User: What is the target, and where does the binder sit?

Model: It is an HTH cro/C1-type domain-containing protein from Bacillota. The site combines its largely hydrophobic N-terminal strand with neighboring helices rich in charged residues. All structures and outcomes here are computed, with no binding measurements behind them.

User: The target sequence is: MMVVEVICVHYKRLRNLREDHDMTQKELARLLDCSQRIYSNYERGDVNIPTDILIKLSRFYNTSIDYLLDQTDVKEPYARRVEK

The starting 93-residue minibinder is: SGPYYYIRVIDLNGKEHELTMDLDTPELEEAMKKAIRKYMGTASPRVTAELSPEDTINLLKSFARAGKKYSTSKRVKRDVRDIERVIRILENQ

Structure prediction before any mutation:
């Protein structure tokens, strides 16, 4: 017997961003210093995304955390806080 | 943004195959749900089943046919190619 799992994922934002940048889940997971399996769980929403991962993704994609989490359709990021 | 299906198959060798299908048309979504109901019993948002190799292959073939019939998008075309590649792998086991 084979095990088959099918999940309807309602929010595509992370998948769409990754694919629009021509990246595999494995490549992005390497950039984030996590396993492909862990990243896959984040992208599907099976596991809550740690805040440091959200910050890294927002900076990598040059967008807001709101956009990453499907809270807005506005892709342009907010002004970043200036570091001294 | 709209929904997509995430599909995971653990084959007879214990190898994991991860696939997706973007649901970019209502017709594709309904065809996918119909196939899931036929082979897996229900089209709830998360379904897990143990299927024979034959039923697994037929499910994946139904997904590929649905994608080809009901969408012309770049994402669905890639999803179909990936599904067809896994079908060939499973058929050679």
């Amino acid at each position: 017997m084979m095990v088959v799992e099918v999940i309807c994922v309602h929010y595509k934002r992370l998948r769409n961003l990754r694919e629009d940048h021509d990246m595999t889940q494995k490549e992005l997971a390497r950039l984030l210093d996590c396993s492909q399996r862990i990243y896959s769980n984040y992208e599907r929403g099976d596991v809550n995304i740690p805040t440091d991962i959200l910050i890294k993704l927002s900076r990598f994609y040059n967008t807001s955390i709101d956009y990453l989490l499907d809270q807005t359709d506005v892709k342009e990021p907010y002004a970043r806080r200036v570091e001294k | 943004s709209g929904p997509y299906y995430y599909i995971r198959v653990i084959d007879l060798n214990g190898k994991e195959h991860e696939l997706t299908m973007d649901l970019d048309t209502p017709e594709l979504e309904e065809a996918m749900k119909k196939a899931i109901r036929k082979y897996m019993g229900t089209a709830s948002p998360r379904v897990t089943a143990e299927l024979s190799p034959e039923d697994t292959i037929n499910l994946l073939k139904s997904f590929a046919r649905a994608g080809k019939k009901y969408s012309t998008s770049k994402r669905v075309k890639r999803d179909v190619r990936d599904i067809e590649r896994v079908i060939r792998i499973l058929e050679n086991q």

What does P to A at position 3 do?

Model: Binder P3, in the loop before strand 1, touches target C8. Predicted affinity rises, and this mutant becomes the parent sequence. A3 rests against target H10 instead, perhaps because removing the proline ring frees the backbone.

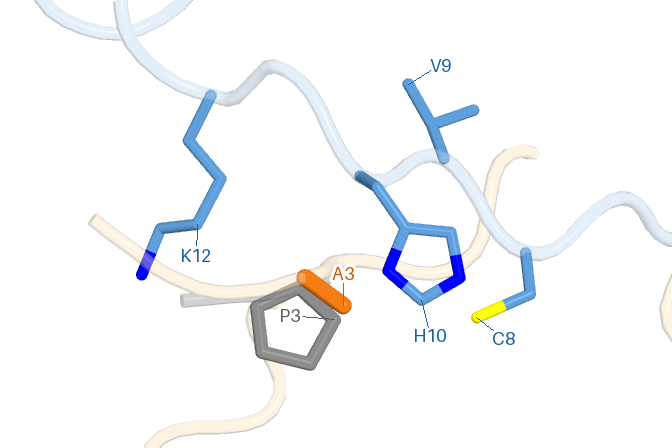
P to A at position 3, with the old side chain gray, the new one orange and target C8, V9, H10 and K12 blue. Only one of the repeated predictions is pictured each time, with dashes for its possible hydrogen bonds; some don't hold up in repeat predictions, and the text doesn't count them.

User: And R to K at position 78?

Model: Binder R78, on helix 3, forms a salt bridge with target E19, near target R15. Computed binding holds level, so R78 stays. Lysine keeps the bridge, suggesting that either positive side chain serves.

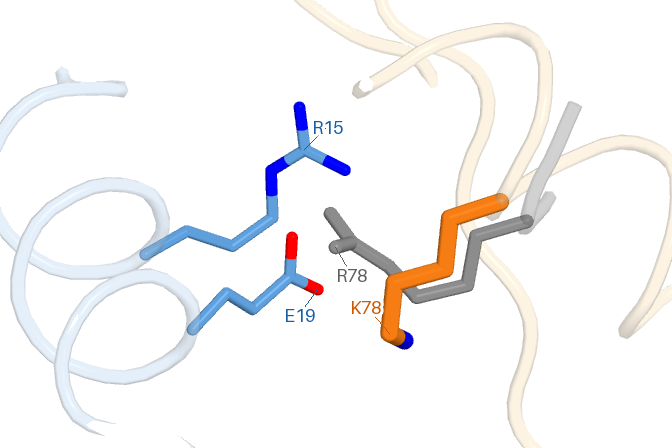
R to K at position 78, with target R15 and E19.

User: What about D to N at position 79?

Model: Binder D79, also on helix 3, pairs with target R15 but lies near the negative target E19. Predicted affinity rises sharply, and N79 enters the parent sequence. The neutral amide hydrogen-bonds to E19, so relief of repulsion probably outweighs the lost bridge. Other contacts shift too: binder Y6 gains a hydrogen bond to target S40, while binder E16 and R78 lose bridges to target R37 and E19, respectively.

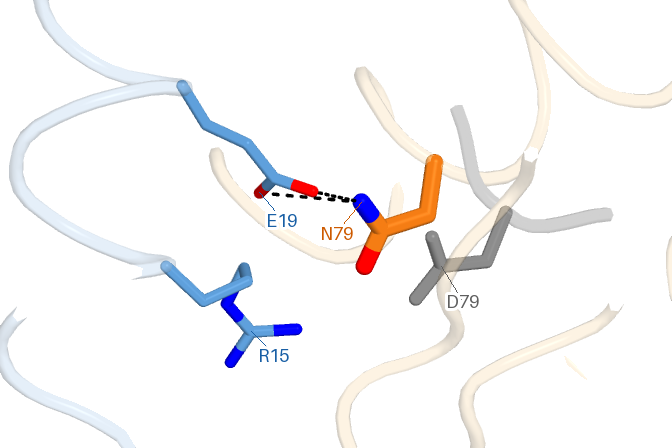
D to N at position 79, with target R15 and E19.

User: How does M to D at position 21 fare?

Model: Binder M21, on strand 2, only grazes target R15. The mutation is predicted to destabilize the complex and is dropped. Aspartate finds no lasting partner, and binder Y5 and I36 lose contact with target I7 and V6, respectively. A charge here may disturb the packing that supports the binder's sheet.

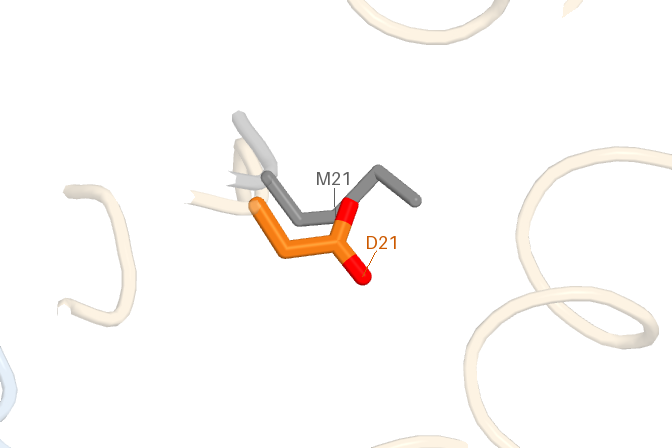
M to D at position 21, with no target residue close enough to draw.

User: And A to V at position 64?

Model: Binder A64, on helix 2, has no persistent contact with the target. The predicted effect is neutral, and alanine stays. Valine makes none either, which likely explains the indifference.

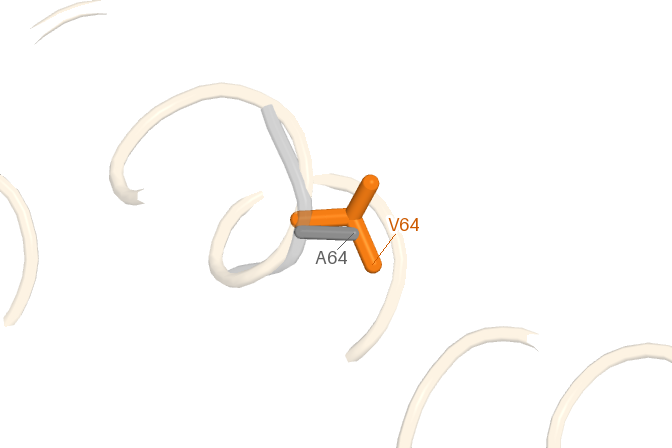
A to V at position 64, with no target residue close enough to draw.

User: What happens with A to F at position 49?

Model: Binder A49, on strand 3, shares a backbone hydrogen bond with target V4. Predicted affinity is about the same, so the mutation is not kept. The bond persists, and the ring adds no target contact.

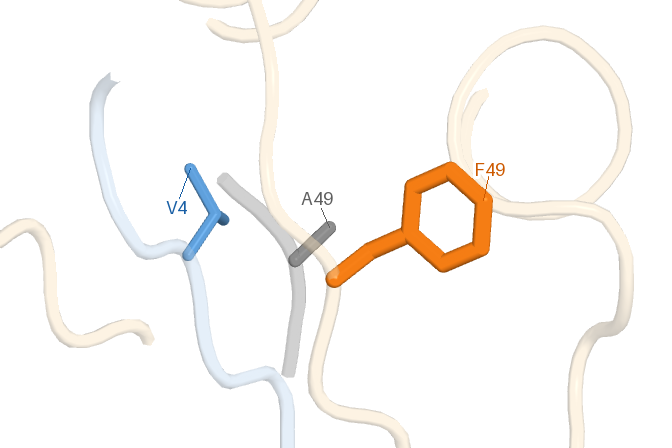
A to F at position 49, with target V4.

User: And L to V at position 90?

Model: Binder L90, on helix 3, leans on target M2. Computed binding hardly moves, and leucine remains. The shorter valine still reaches M2, although binder L12 loses target M1 and binder T56 loses target V4.

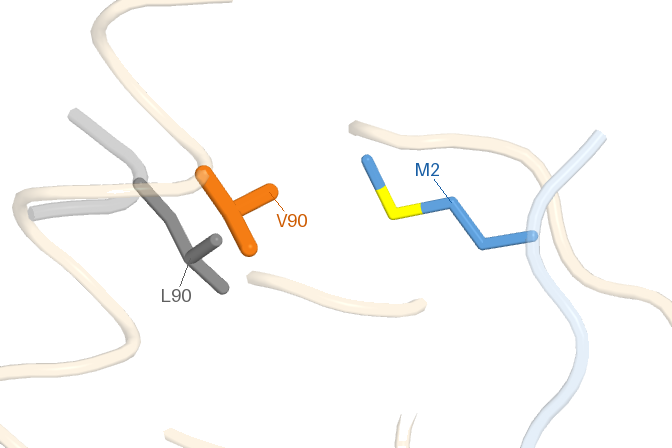
L to V at position 90, with target M2.

User: What about T to L at position 56?

Model: Binder T56, on helix 2, sits against target M2 and V4. The modelled interface neither improves nor deteriorates, so threonine stays. Leucine touches both residues. Binder L59 gains target V4 while binder I36 loses target V6, possibly an even trade.

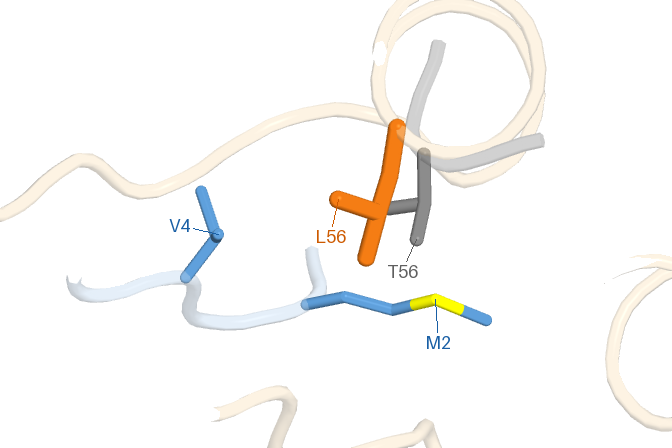
T to L at position 56, with target M2 and V4.

User: And P to K at position 53?

Model: Binder P53, on helix 2, contacts target M2. The predicted effect is neutral, leaving the parent sequence unchanged. Lysine also lies against M2, presumably through its hydrocarbon stem.

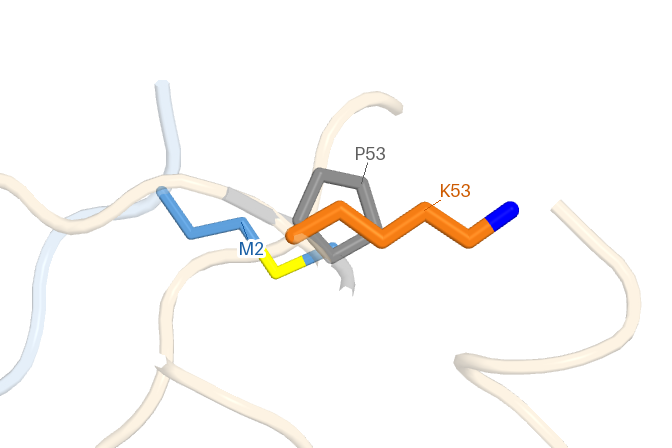
P to K at position 53, with target M2.

User: What does N to E at position 79 do?

Model: Binder N79 hydrogen-bonds to target E19. Computed binding goes down steeply, so asparagine is retained. Glutamate bridges to target R15, but binder Y6 loses its bond to target S40 and binder R8 its packing against target R37. Both acids at position 79 pair with R15, yet both fare far worse than the amide, suggesting that negative charge is costly near E19.

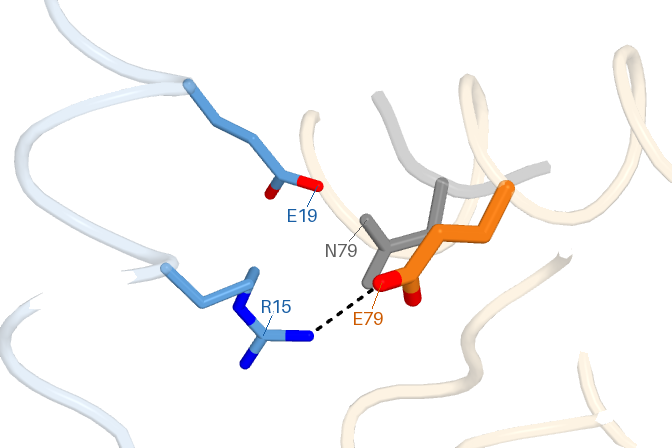
N to E at position 79, with target R15 and E19.

User: How about L to V at position 51?

Model: Binder L51, on strand 3, makes a backbone hydrogen bond with target M2 and touches target V4. Predicted affinity holds steady, and leucine stays. Valine, also hydrophobic, preserves both interactions.

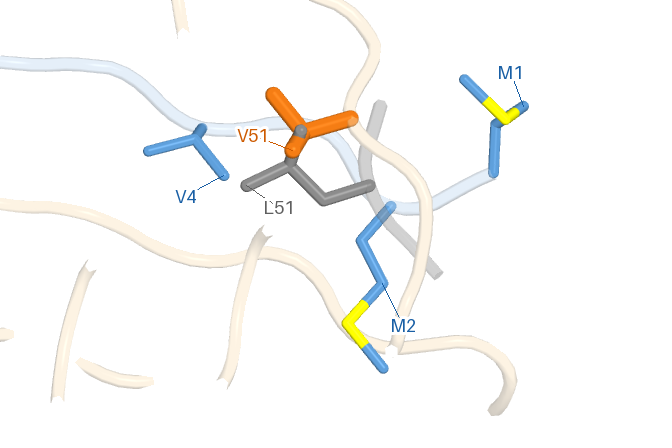
L to V at position 51, with target M1, M2 and V4.

User: And D to E at position 22?

Model: Binder D22, on strand 2, forms salt bridges with target K12 and R15. The modelled interface improves, and E22 joins the parent sequence. Glutamate keeps both bridges and also packs against K12. Its extra methylene plausibly gives better reach and some nonpolar contact with the lysine.

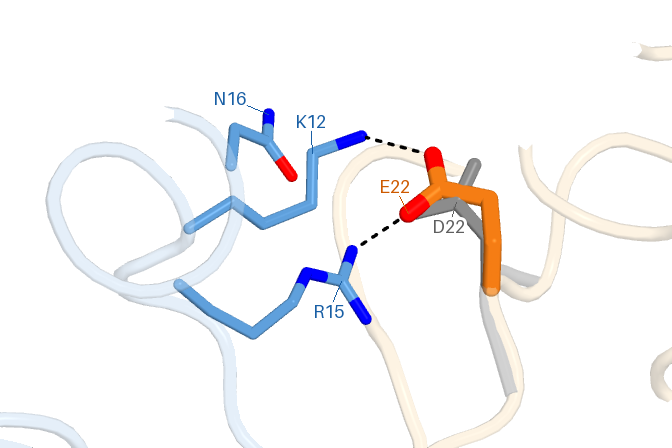
D to E at position 22, with target K12, R15 and N16.

User: What about L to D at position 51?

Model: Binder L51 pairs with the backbone of target M2 and contacts target V4. Computed binding is essentially unchanged, so leucine stays. Aspartate trades V4 for target M1 and keeps the backbone bond. All three residues tried here make that bond, which may matter more than the side chain.

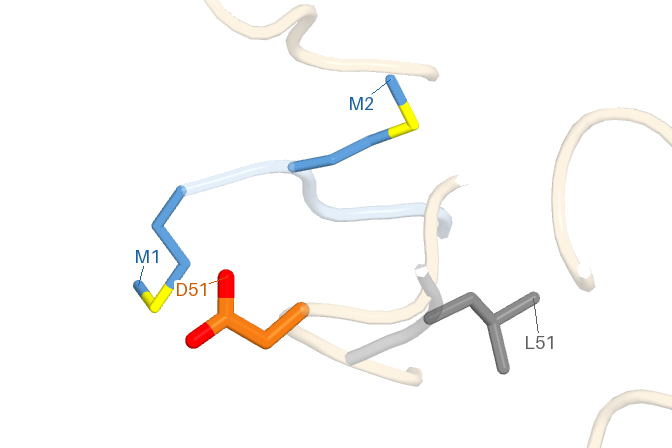
L to D at position 51, with the old binder overlaid on the new pose beside target M1 and M2.

User: How does R to V at position 75 fare?

Model: Binder R75, on helix 3, bridges to target E19 and D20 and hydrogen-bonds to target N16, though it lies near target R15. Predicted affinity falls sharply, and the mutant is set aside. Valine has no stable target contact, and binder R78 loses its bridge to target D22. A short nonpolar side chain apparently cannot engage this acidic patch.

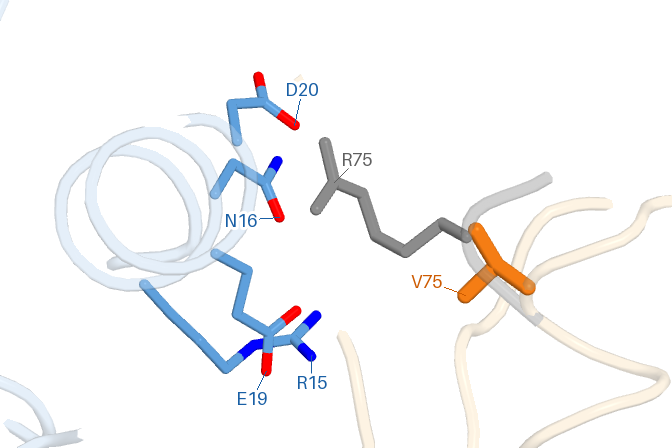
R to V at position 75, with target R15, N16, E19 and D20.

User: And Y to N at position 5?

Model: Binder Y5, on strand 1, lies across target V6, I7 and C8. The predicted effect is strongly negative, so tyrosine stays. Asparagine touches only V6, and is probably too small and polar to cover this hydrophobic stretch.

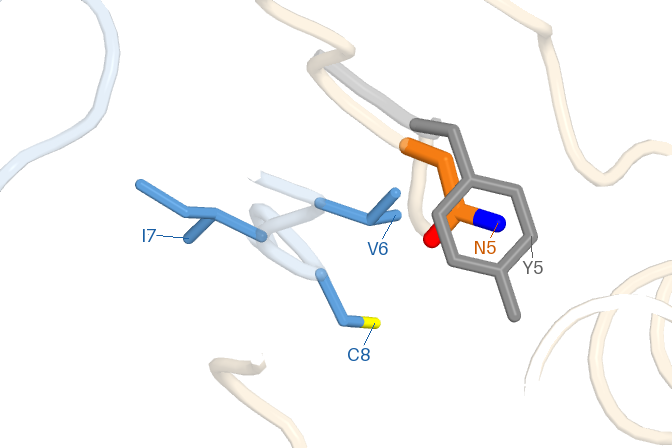
Y to N at position 5, with target V6, I7 and C8.

User: What happens with R to D at position 75?

Model: Binder R75 engages target N16, E19 and D20. The modelled interface deteriorates greatly, and arginine is kept. Aspartate holds no target residue, and binder T20 loses contact with target R15. Since valine also fares badly, losing arginine's reach and positive charge is the likely shared cause.

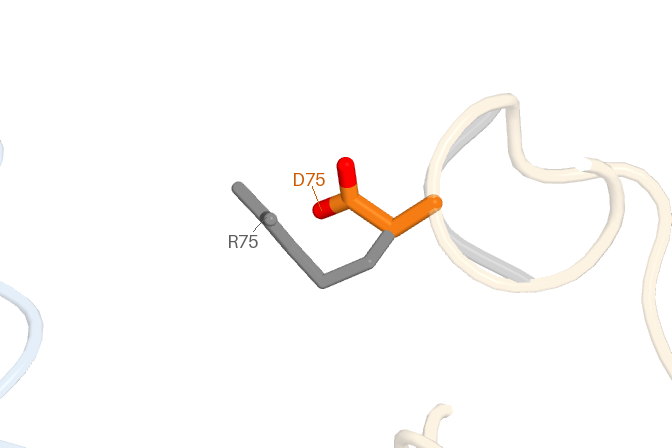
R to D at position 75, with the old binder overlaid on the new pose and no target residue close enough to draw.

User: And Y to Q at position 4?

Model: Binder Y4, on strand 1, pairs with the backbone of target V9 and rests against target V9, K12 and R15. The mutation is predicted to destabilize the complex severely and is dropped. Glutamine keeps V9 and K12 but not R15, which also loses its hydrogen bond to binder T20 and its bridge to binder E22. The ring may hold R15 in place for those partners.

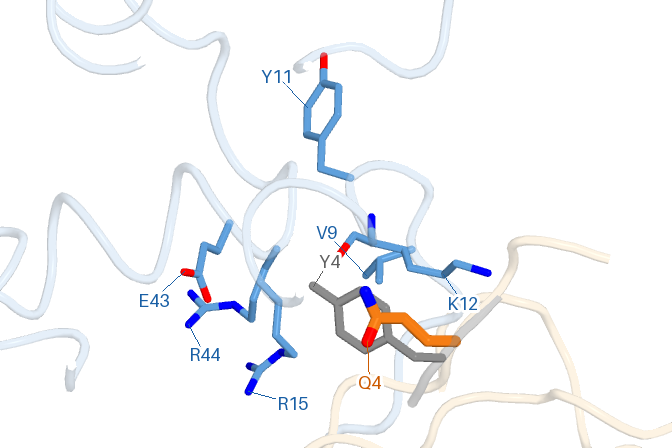
Y to Q at position 4, with target V9, Y11, K12, R15, E43 and R44.

User: Which design comes out best?

Model: It carries P to A at position 3, D to N at position 79 and D to E at position 22. Its predicted binding is far better than that of the start, and its interface is modelled with confidence.

Its sequence is: SGAYYYIRVIDLNGKEHELTMELDTPELEEAMKKAIRKYMGTASPRVTAELSPEDTINLLKSFARAGKKYSTSKRVKRNVRDIERVIRILENQ

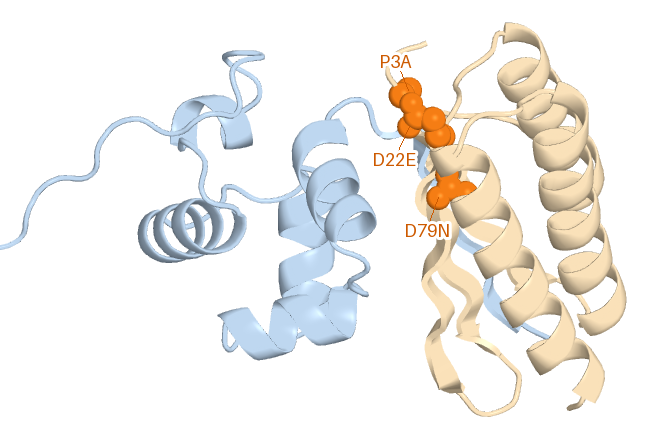
The final complex, with the target pale blue, the binder pale orange and side chains that differ from the start as orange spheres.

User: What does this target want from a binder?

Model: The predictions favor holding the target's N-terminal strand between binder strands 1 and 3 through backbone hydrogen bonds. They favor aromatic side chains beside that pairing, with binder Y5 covering target V6 to C8 and binder Y4 against target K12 and R15, preceded by alanine rather than proline at position 3.

Against the target's charged helix, they favor glutamate at binder position 22 for target K12 and R15, arginine at 75 for target E19 and D20, and a neutral amide at 79 for target E19.

They disfavor acids at binder positions 21, 75 and 79, valine at 75, and smaller amides in place of Y4 or Y5. Binder positions 49, 51, 53, 56, 64, 78 and 90 tolerate the mutations tried, with no predicted gain.